The binder in this talk covers a mostly greasy patch of its target, the lipid A 3-O-deacylase from Brevundimonas. Valines, leucines, isoleucines and a methionine on neighboring strands make up much of that patch, with a few polar groups among them. The binder is a nanobody, a single antibody domain that reaches its target mainly through three loops, CDR1, CDR2 and CDR3. Every structure and every binding outcome described here was computed from modeled complexes; nothing was measured.

Target sequence: MQTRRDSRRVPSAAAIGCLAALGFAGEVRSQEDTREIRVAVMQHDVLHPGSDDREGGANLEMALLSRPITVLDAVGRPRAYISGSLNSDGDTNFASVGLSWRRAVSDRVSGEFQFGYAVHDGVLDTDDPVEARSRLLLGSRDLFRSALGLNWEVSRDVSIGVQWVHLSHGQVLGDGRNQGIDTAGLVMTYRFR

Starting binder sequence: QVQLQESGGGLVQAGGSLRVSCAASGRTSSIAIMAWFRQAPGKEREFLAAMPLFGIALYGDSVRGRFTISRDYAKNSVDLQLDGLRPEDTAVYYCAAVTLRRVGGILGPDIYWGQGTQVTVSS

The two are predicted to dock like this:
């Protein structure tokens, strides 16, 4: 019996777009029509439940974000982003494109969720026992990238914040190994016309 | 925990150059980004340049091409070379250090400011 039209819960929104979950009204400033350059210094391979510290170092992330995309108002008017992340130890680097939803939490603080597609140069799987103990086994050359952030405005043009980034194939883009990449760190955002 | 001291400000003629420096002390190993801002009287603080721990410098639109940021890792200092100065560049120039603090497993950003150095550009 049951049923229920799942079409209503399917809009990707479903989970993710949960930008609605961040959907408090208002803008951090009256400058929603800005593009952004972002730089972040992220600790690589940070601990999350069940993970080992197999890779190390820091990742420098650089990103460009578009102006808010008004034709996407129905899904929370995100910005588009393109990003790259380079690891200081030569471990896993990655690049990503996707969407970013940002919502004011208070006058000078905003929350942010990003979701996108990534490719990386890391290890998928290996038969070498030494490599298996020292690298993340990602299982697919392409991954989903998810990020959560909090940003503080420190001037009209700049916010600083923290960001946690997760990459994995989710058993959707691949199967088998899926150790994932987690990075966490500090982000600085420069806004411009 | 982090103290910043700017130096190198002063009076200069339009078209001239100055080099401002920022020395960091204290818990400098926690600094992830060093940056320069400026603030003219009656105006909001404006971003000029940032230098992350490694990688490429970032510049604000108004100064790109005229100002150059550089970092001396051995001295934990960051300099800003100000070239082609104009009267509208007159301001107090502030150094900032952006740190990532982990307390009890919780990550939080902090920003530390220096006291500023005055740059005055006469016509």
């Amino acid at each position: 019996m049951q049923t229920r039209r799942d079409s209503r819960r399917v809009p990707s929104a479903a989970a993710i777009g949960c930008l609605a979950a961040l959907g408090f009204a208002g803008e951090v400033r009256s400058q929603e029509d800005t593009r952004e350059i972002r730089v972040a210094v992220m600790q690589h391979d940070v601990l999350h439940p069940g993970s080992d510290d197999r890779e190390g170092g820091a990742n420098l992330e650089m990103a460009l974000l578009s102006r808010p995309i008004t034709v996407l108002d129905a899904v929370g008017r995100p910005r588009a982003y393109i990003s790259g992340s380079l690891n200081s130890d030569g471990d896993t680097n990655f690049a990503s494109v996707g969407l970013s939803w940002r919502r004011a939490v208070s006058d000078r603080v905003s929350g942010e969720f990003q979701f996108g597609y990534a490719v990386h140069d890391g290890v998928l799987d290996t038969d070498d026992p030494v490599e298996a103990r020292s690298r993340l086994l990602l299982g697919s050359r392409d991954l989903f990238r998810s990020a959560l952030g909090l940003n503080w405005e420190v001037s009209r043009d700049v916010s600083i914040g923290v960001q946690w980034v997760h990459l994995s194939h989710g058993q959707v883009l691949g199967d088998g190994r899926n150790q994932g990449i987690d990075t966490a760190g500090l982000v600085m955002t420069y806004r411009f016309r | 925990q982090v103290q910043l001291q700017e130096s190198g400000g002063g009076l200069v003629q339009a078209g001239g150059s100055l080099r401002v420096s920022c020395a960091a002390s204290g818990r400098t190993s926690s600094i992830a980004i060093m940056a320069w801002f400026r603030q003219a009287p009656g105006k909001e603080r404006e971003f000029l340049a940032a230098m992350p721990l490694f990688g490429i410098a970032l510049y604000g639109d108004s100064v790109r091409g005229r100002f150059t940021i550089s970092r001396d890792y051995a001295k934990n200092s960051v300099d800003l070379q100000l070239d082609g100065l104009r009267p509208e560049d007159t301001a107090v120039y502030y150094c900032a250090a952006v740190t990532l603090r982990r307390v009890g497993g919780i990550l939080g950003p902090d920003i530390y400011w220096g006291q500023g150095t005055q740059v005055t550009v006469s016509s």

Residues are numbered sequentially along each chain as shown. In the starting model, the binder's CDR2 lay over target Ile37, Val39, Ala58, Asn59 and Leu60. Its CDR3 covered target Trp152, Ile160, Gly161, Val162, Ala184, Gly185 and Leu186. Binder Ile33, Phe47 and Ala50 met target Met188, near the middle of the site. At the edge, the backbone of binder Asp61 hydrogen-bonded to target Tyr190. Each mutant below was built on the running best at that point.

### Mutant 1: Leu100Arg/Arg102Leu

These two CDR3 substitutions swapped a greasy residue and a charged one. Leu100 had packed against target Gly185 and Leu186, while Arg102 had hydrogen-bonded to target Gln43.

Predicted effect on affinity, Leu100Arg/Arg102Leu: strongly detrimental. The running best stayed as it was. Neither new side chain could be placed reliably. A likely reason is that the swap set a positive charge against a greasy surface and removed the polar partner of Gln43.

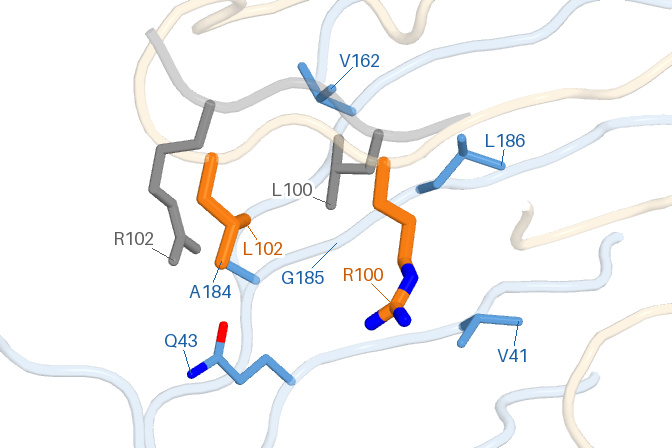
Leu100Arg/Arg102Leu near target Gln43, Gly185 and Leu186, laid onto the earlier pose, with old side chains gray, new ones orange and target residues blue. Dashes in these pictures mark polar contacts in a single prediction; some don't hold up in repeat predictions, and the text doesn't count them.

### Mutant 2: Pro52Tyr/Phe54Asn

Both substitutions fell in CDR2. Pro52 had rested on target Val39 and Leu60; Phe54 had covered target Ala58, Asn59 and Leu60.

Pro52Tyr/Phe54Asn, compared with the running best, was predicted to reduce affinity for the target by a wide margin, so it was set aside. Tyr52 kept Val39, gained a hydrogen bond to that residue's backbone, and reached Met188. Asn54 kept only a light touch on Leu60, and the whole binder shifted. Perhaps the new hydrogen bond did not repay the loss of a large aromatic side chain at 54, though the pair cannot be separated.

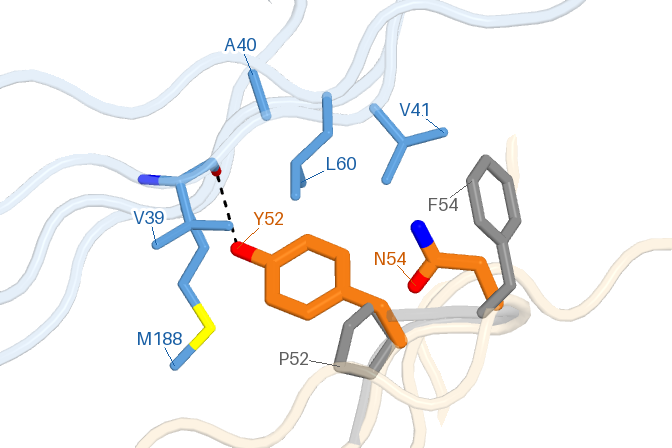
Pro52Tyr/Phe54Asn beside target Val39, Leu60 and Met188, with the old binder laid onto the new pose.

### Mutant 3: Ala50Gly

This single substitution in CDR2 removed one methyl group, the one that had packed against target Met188.

In silico, Ala50Gly should lower affinity for the target, and by a large amount. The running best did not change. The model gave no dependable placement for Gly50. The loss of a small greasy contact with Met188 may have contributed, as may glycine's extra backbone freedom.

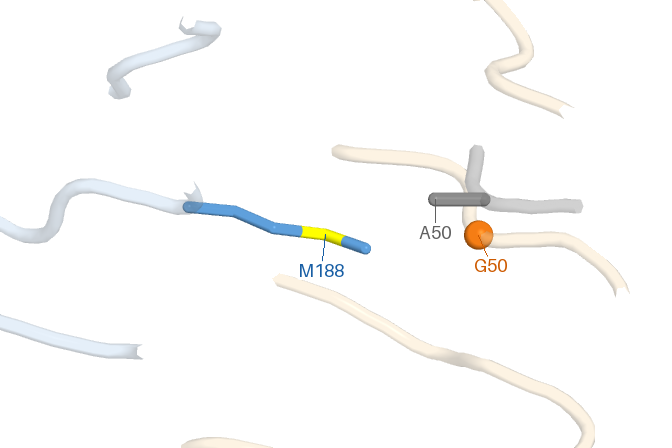
Ala50Gly facing target Met188.

### Mutant 4: Tyr59Asp/Pro109Leu

Tyr59, just after the CDR2 contacts, had only grazed target Tyr190. Pro109, in CDR3, had been far busier, touching target Trp152, Ile160, Gly161 and Val162.

Predicted effect on affinity, Tyr59Asp/Pro109Leu: strongly detrimental. The running best was kept. Neither replacement settled into a trustworthy position. Aspartate brought a negative charge and leucine a bulkier side chain; either might have hurt, and this pair cannot say which.

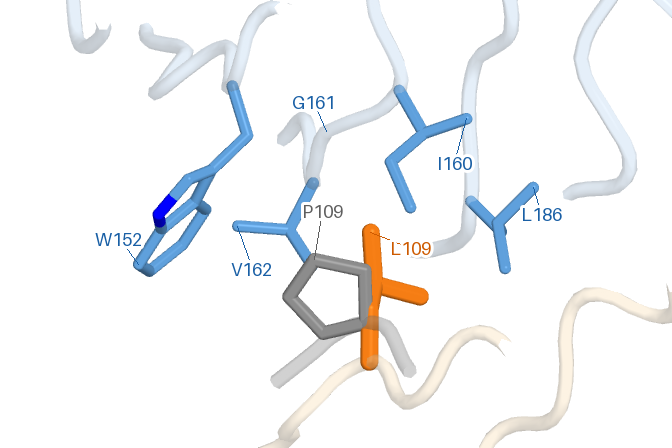
Pro109Leu near target Trp152, Ile160, Gly161 and Val162, laid onto the earlier pose.

### Mutant 5: Leu107Trp/Pro109Asp

Here two CDR3 positions changed together. Leu107 had packed on target Ala184, and Pro109 had held the same four-residue contact as before.

Leu107Trp/Pro109Asp, compared with the running best, was predicted to reduce affinity for the target severely, and it was not carried forward. Again the new side chains had no reliable placement. A charged aspartate in a largely greasy area is a plausible problem, but the much larger tryptophan may share the blame.

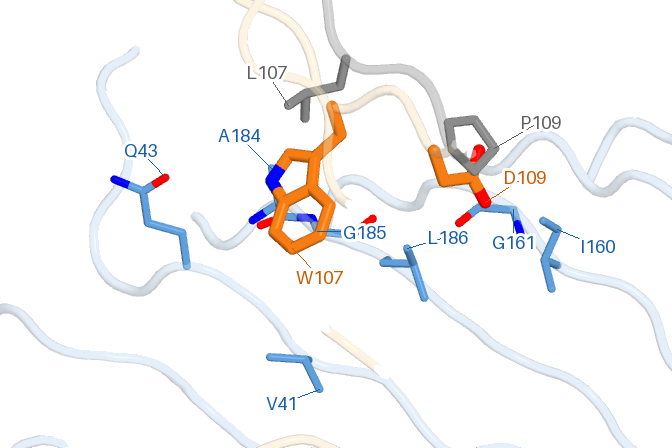
Leu107Trp/Pro109Asp around target Ile160, Gly161, Ala184 and Leu186, laid onto the earlier pose.

### Mutant 6: Phe54Tyr/Tyr59Phe

This mutant added a hydroxyl at one CDR2 position and removed one at another. Phe54 had covered target Ala58, Asn59 and Leu60, and Tyr59 had brushed target Tyr190.

In silico, Phe54Tyr/Tyr59Phe should not appreciably alter affinity for the target. With no gain to bank, the running best stayed in place. Phe59 still brushed Tyr190, but Tyr54 kept only a slight touch on Leu60. That thinner contact would suggest a loss, so the contacts do not explain the level result.

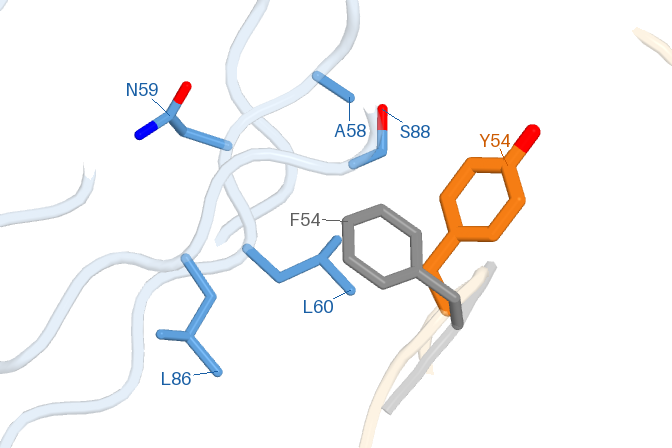
Phe54Tyr beside target Ala58, Asn59 and Leu60.

### Mutant 7: Leu58Ile/Val98Ile

Both substitutions exchanged one greasy side chain for another. Leu58, in CDR2, had packed on target Ile37. Val98, in CDR3, had packed on target Ile160 and Leu186.

Predicted effect on affinity, Leu58Ile/Val98Ile: beneficial. This mutant became the running best, and both isoleucines were carried forward. Each kept its old partners and added target Met188. The likely reason is fuller greasy packing around that methionine, with the credit shared between the two.

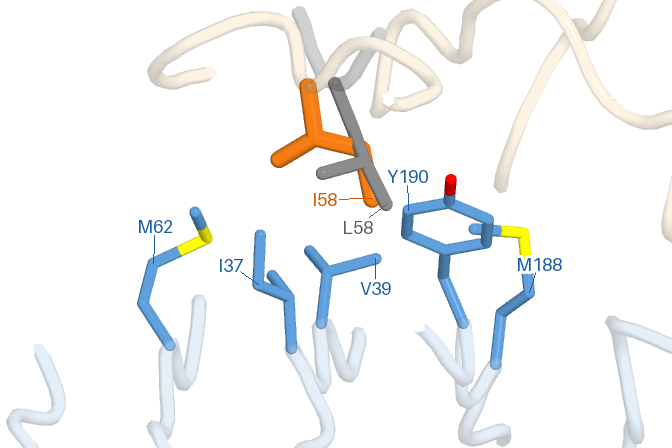
Leu58Ile near target Ile37 and Met188.

### Mutant 8: Leu107Ser/Asp110Thr

In the new running best, CDR3 residue Leu107 only grazed target Val162, and its neighbor Asp110 only grazed target Ile160.

Leu107Ser/Asp110Thr, compared with the running best, was predicted to reduce affinity for the target greatly. The running best held. Ser107 made no lasting contact, while Thr110 touched Ile160 as lightly as before. Serine is smaller and more polar than leucine, which may suit this greasy region poorly, yet such faint starting contacts hardly account for so large a drop.

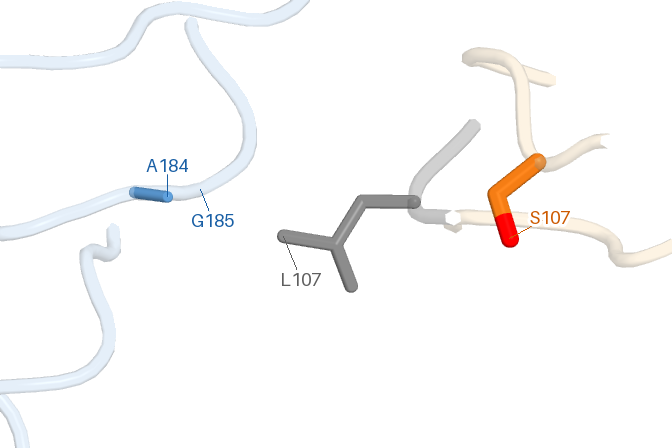
Leu107Ser near target Ala184 and Gly185.

### Mutant 9: Phe54Val/Leu100Phe

Phe54 now covered target Ser88 as well as Ala58, Asn59 and Leu60. Leu100 still sat on target Gly185 and Leu186.

In silico, Phe54Val/Leu100Phe should lower affinity for the target by a large amount, so neither substitution was kept. Val54 barely reached Leu60. Phe100 held both of its partners, but binder Ile33 and Ile98 lost their contacts with Leu186. One reading is that valine was too small at 54 while phenylalanine crowded its neighbors at 100.

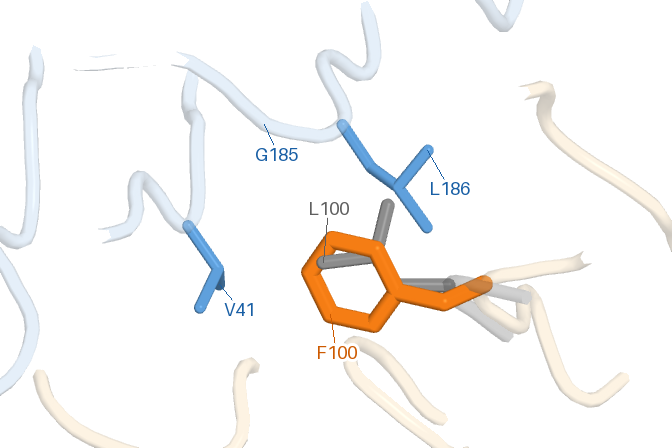
Leu100Phe against target Gly185 and Leu186.

### Mutant 10: Pro109Ala

Pro109 came up again, this time alone. In the running best it packed on target Trp152, Ile160 and Gly161.

Predicted effect on affinity, Pro109Ala: none of note. The running best was retained. Ala109 lost Trp152, kept Ile160 and Gly161, and added Leu186, while binder Leu107 gained a contact with Val162. These exchanges may have roughly balanced, since alanine is also small and nonpolar.

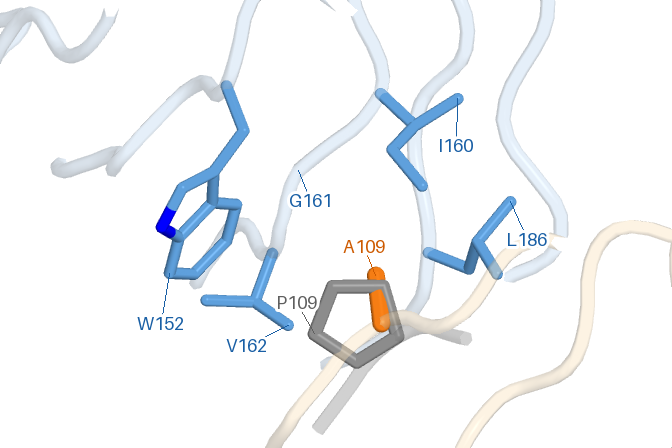
Pro109Ala near target Trp152, Ile160, Gly161 and Leu186.

### Mutant 11: Gly105Leu/Ile111Leu

Gly105 had no steady contact with the target. Ile111, near the end of CDR3, packed on target Val154 and Ile160.

Gly105Leu/Ile111Leu, compared with the running best, was predicted to reduce affinity for the target, a plain loss. Both substitutions were dropped. Leu105 still found no steady partner, and Leu111 kept Val154 but lost Ile160. Leucine is as greasy as isoleucine but differently branched, so shape may matter at 111; a cost from Leu105 cannot be excluded.

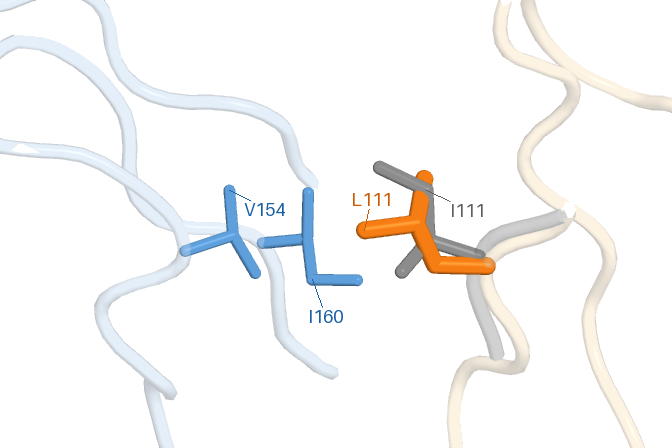
Ile111Leu beside target Val154 and Ile160, with the old binder laid onto the new pose.

### Mutant 12: Phe54Ile/Ile98Trp

Phe54 covered target Ala58, Asn59, Leu60 and Ser88. Ile98, carried forward earlier, packed on target Ile160, Leu186 and Met188.

In silico, Phe54Ile/Ile98Trp should lower affinity for the target substantially. The running best remained. Ile54 kept only Leu60, and Trp98 kept only Ile160. Binder Pro109 and Ile111 also lost contacts nearby. Tryptophan's bulk probably fitted poorly at 98, although the smaller side chain at 54 may have added to the loss.

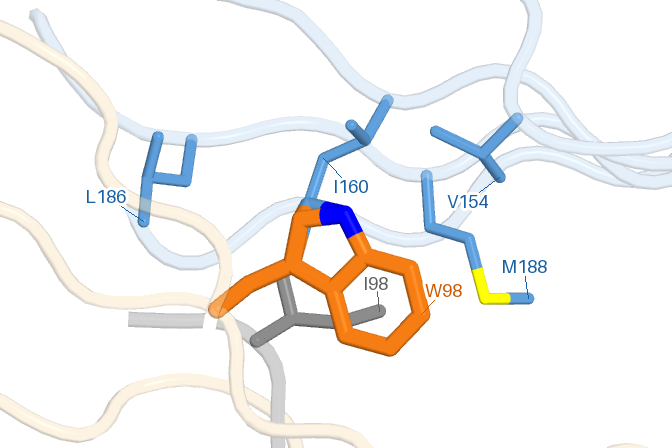
Ile98Trp near target Val154, Ile160, Leu186 and Met188.

### Mutant 13: Ala32Gly

This single substitution, in CDR1, removed a methyl group that packed on target Val41 and Leu186.

Predicted effect on affinity, Ala32Gly: beneficial. The mutant became the running best, with Gly32 joining Ile58 and Ile98. Gly32 itself only skimmed Val41 and Leu186. Elsewhere, though, binder Leu53 now packed on Val41 and Leu107 on Val162. The smaller residue may have made room for these larger greasy side chains.

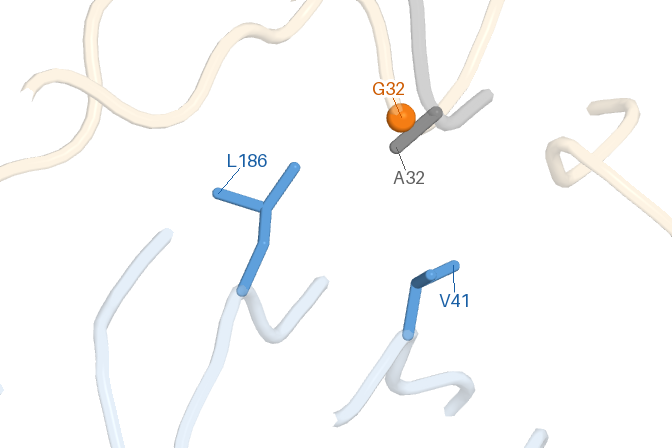
Ala32Gly near target Val41 and Leu186.

### Mutant 14: Gly105Met/Ile111Asn

Two CDR3 positions returned with new side chains. Gly105 still lacked a steady contact, and Ile111 still packed on target Val154 and Ile160.

Gly105Met/Ile111Asn, compared with the running best, was predicted to reduce affinity for the target heavily. Neither substitution was adopted. The model could not position either residue with confidence. Polar asparagine is a poor match for Val154 and Ile160, which may explain part of the drop.

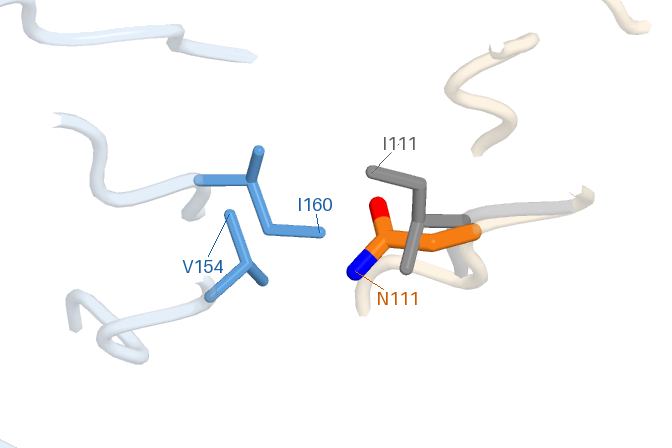
Ile111Asn at target Val154 and Ile160, laid onto the earlier pose.

### Mutant 15: Pro52Met/Ile111Gly

Pro52 packed on target Val39 and Leu60, at the opposite end of the interface from Ile111 and its partners, Val154 and Ile160.

In silico, Pro52Met/Ile111Gly should lower affinity for the target by a wide margin. The running best stood. Both new residues lacked a dependable placement. Glycine has no side chain to cover Val154 and Ile160, a likely cost, while the part played by Met52 remains unclear.

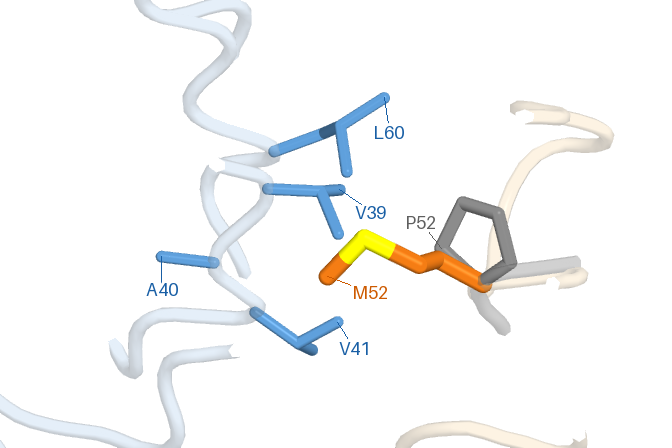
Pro52Met near target Val39 and Leu60, laid onto the earlier pose.

### Mutant 16: Ile58Met/Ile106Tyr

Ile58 packed on target Ile37 and Met188. Ile106, in CDR3, had no steady target contact.

Predicted effect on affinity, Ile58Met/Ile106Tyr: strongly detrimental. The running best was unchanged. Met58 gave up Ile37 for Val158, Thr189 and Tyr190 while keeping Met188, and Tyr106 merely grazed target Leu47. The binder shifted, and the salt bridge between binder Glu44 and target Arg156 disappeared. Losing that pairing of opposite charges may have contributed, but the pair leaves the cause open.

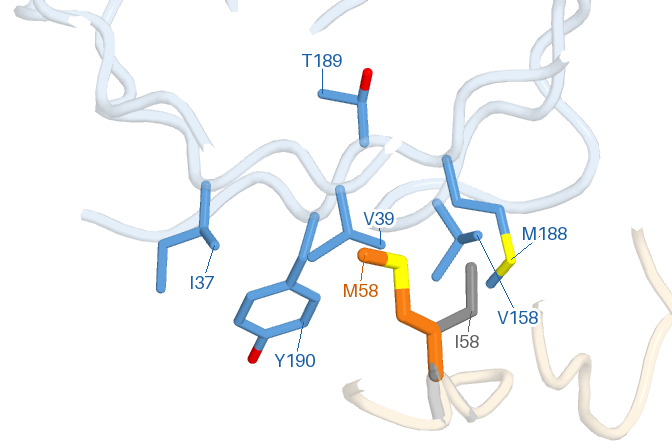
Ile58Met near target Ile37, Val158, Met188 and Tyr190, with the old binder laid onto the new pose.

### The overall best

The best design was the one that reached the end of the series as running best: the starting nanobody with Ala32Gly, Leu58Ile and Val98Ile. It was predicted to bind far better than the start, and its interface was modeled with confidence. Whether it binds in reality is unknown.

Final binder sequence: QVQLQESGGGLVQAGGSLRVSCAASGRTSSIGIMAWFRQAPGKEREFLAAMPLFGIAIYGDSVRGRFTISRDYAKNSVDLQLDGLRPEDTAVYYCAAITLRRVGGILGPDIYWGQGTQVTVSS

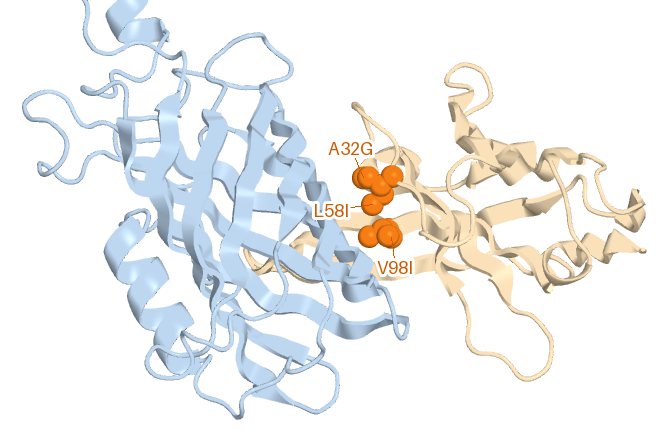
The whole final complex, with target pale blue, binder pale orange and the side chains that differ from the start shown as orange spheres.

### What this target wants from a binder

The predictions favor a closely fitted, mostly greasy interface. Around target Met188, they favor isoleucine at binder positions 58 and 98, introduced together, and alanine at 50, where glycine alone fared far worse. At 32 the preference reverses: glycine beat alanine.

At 54, a large aromatic side chain looks best. Phenylalanine and tyrosine scored alike, while mutants with asparagine, valine or isoleucine there fell well behind, always with a second substitution present. Position 111 seems to want isoleucine, as leucine, asparagine and glycine all appeared in weaker pairs. Position 109 tolerated alanine in place of proline, but pairs containing leucine or aspartate did badly.

Leucine at 100 and 107 and proline at 52 are the safer choices, though every alternative there was tried only in pairs. The polar contacts worth keeping are Arg102 with target Gln43, Glu44 with target Arg156, and the backbone of Asp61 with target Tyr190. What to avoid, on these predictions, is charge or extra bulk within the greasy center, and trimming side chains that already cover it well.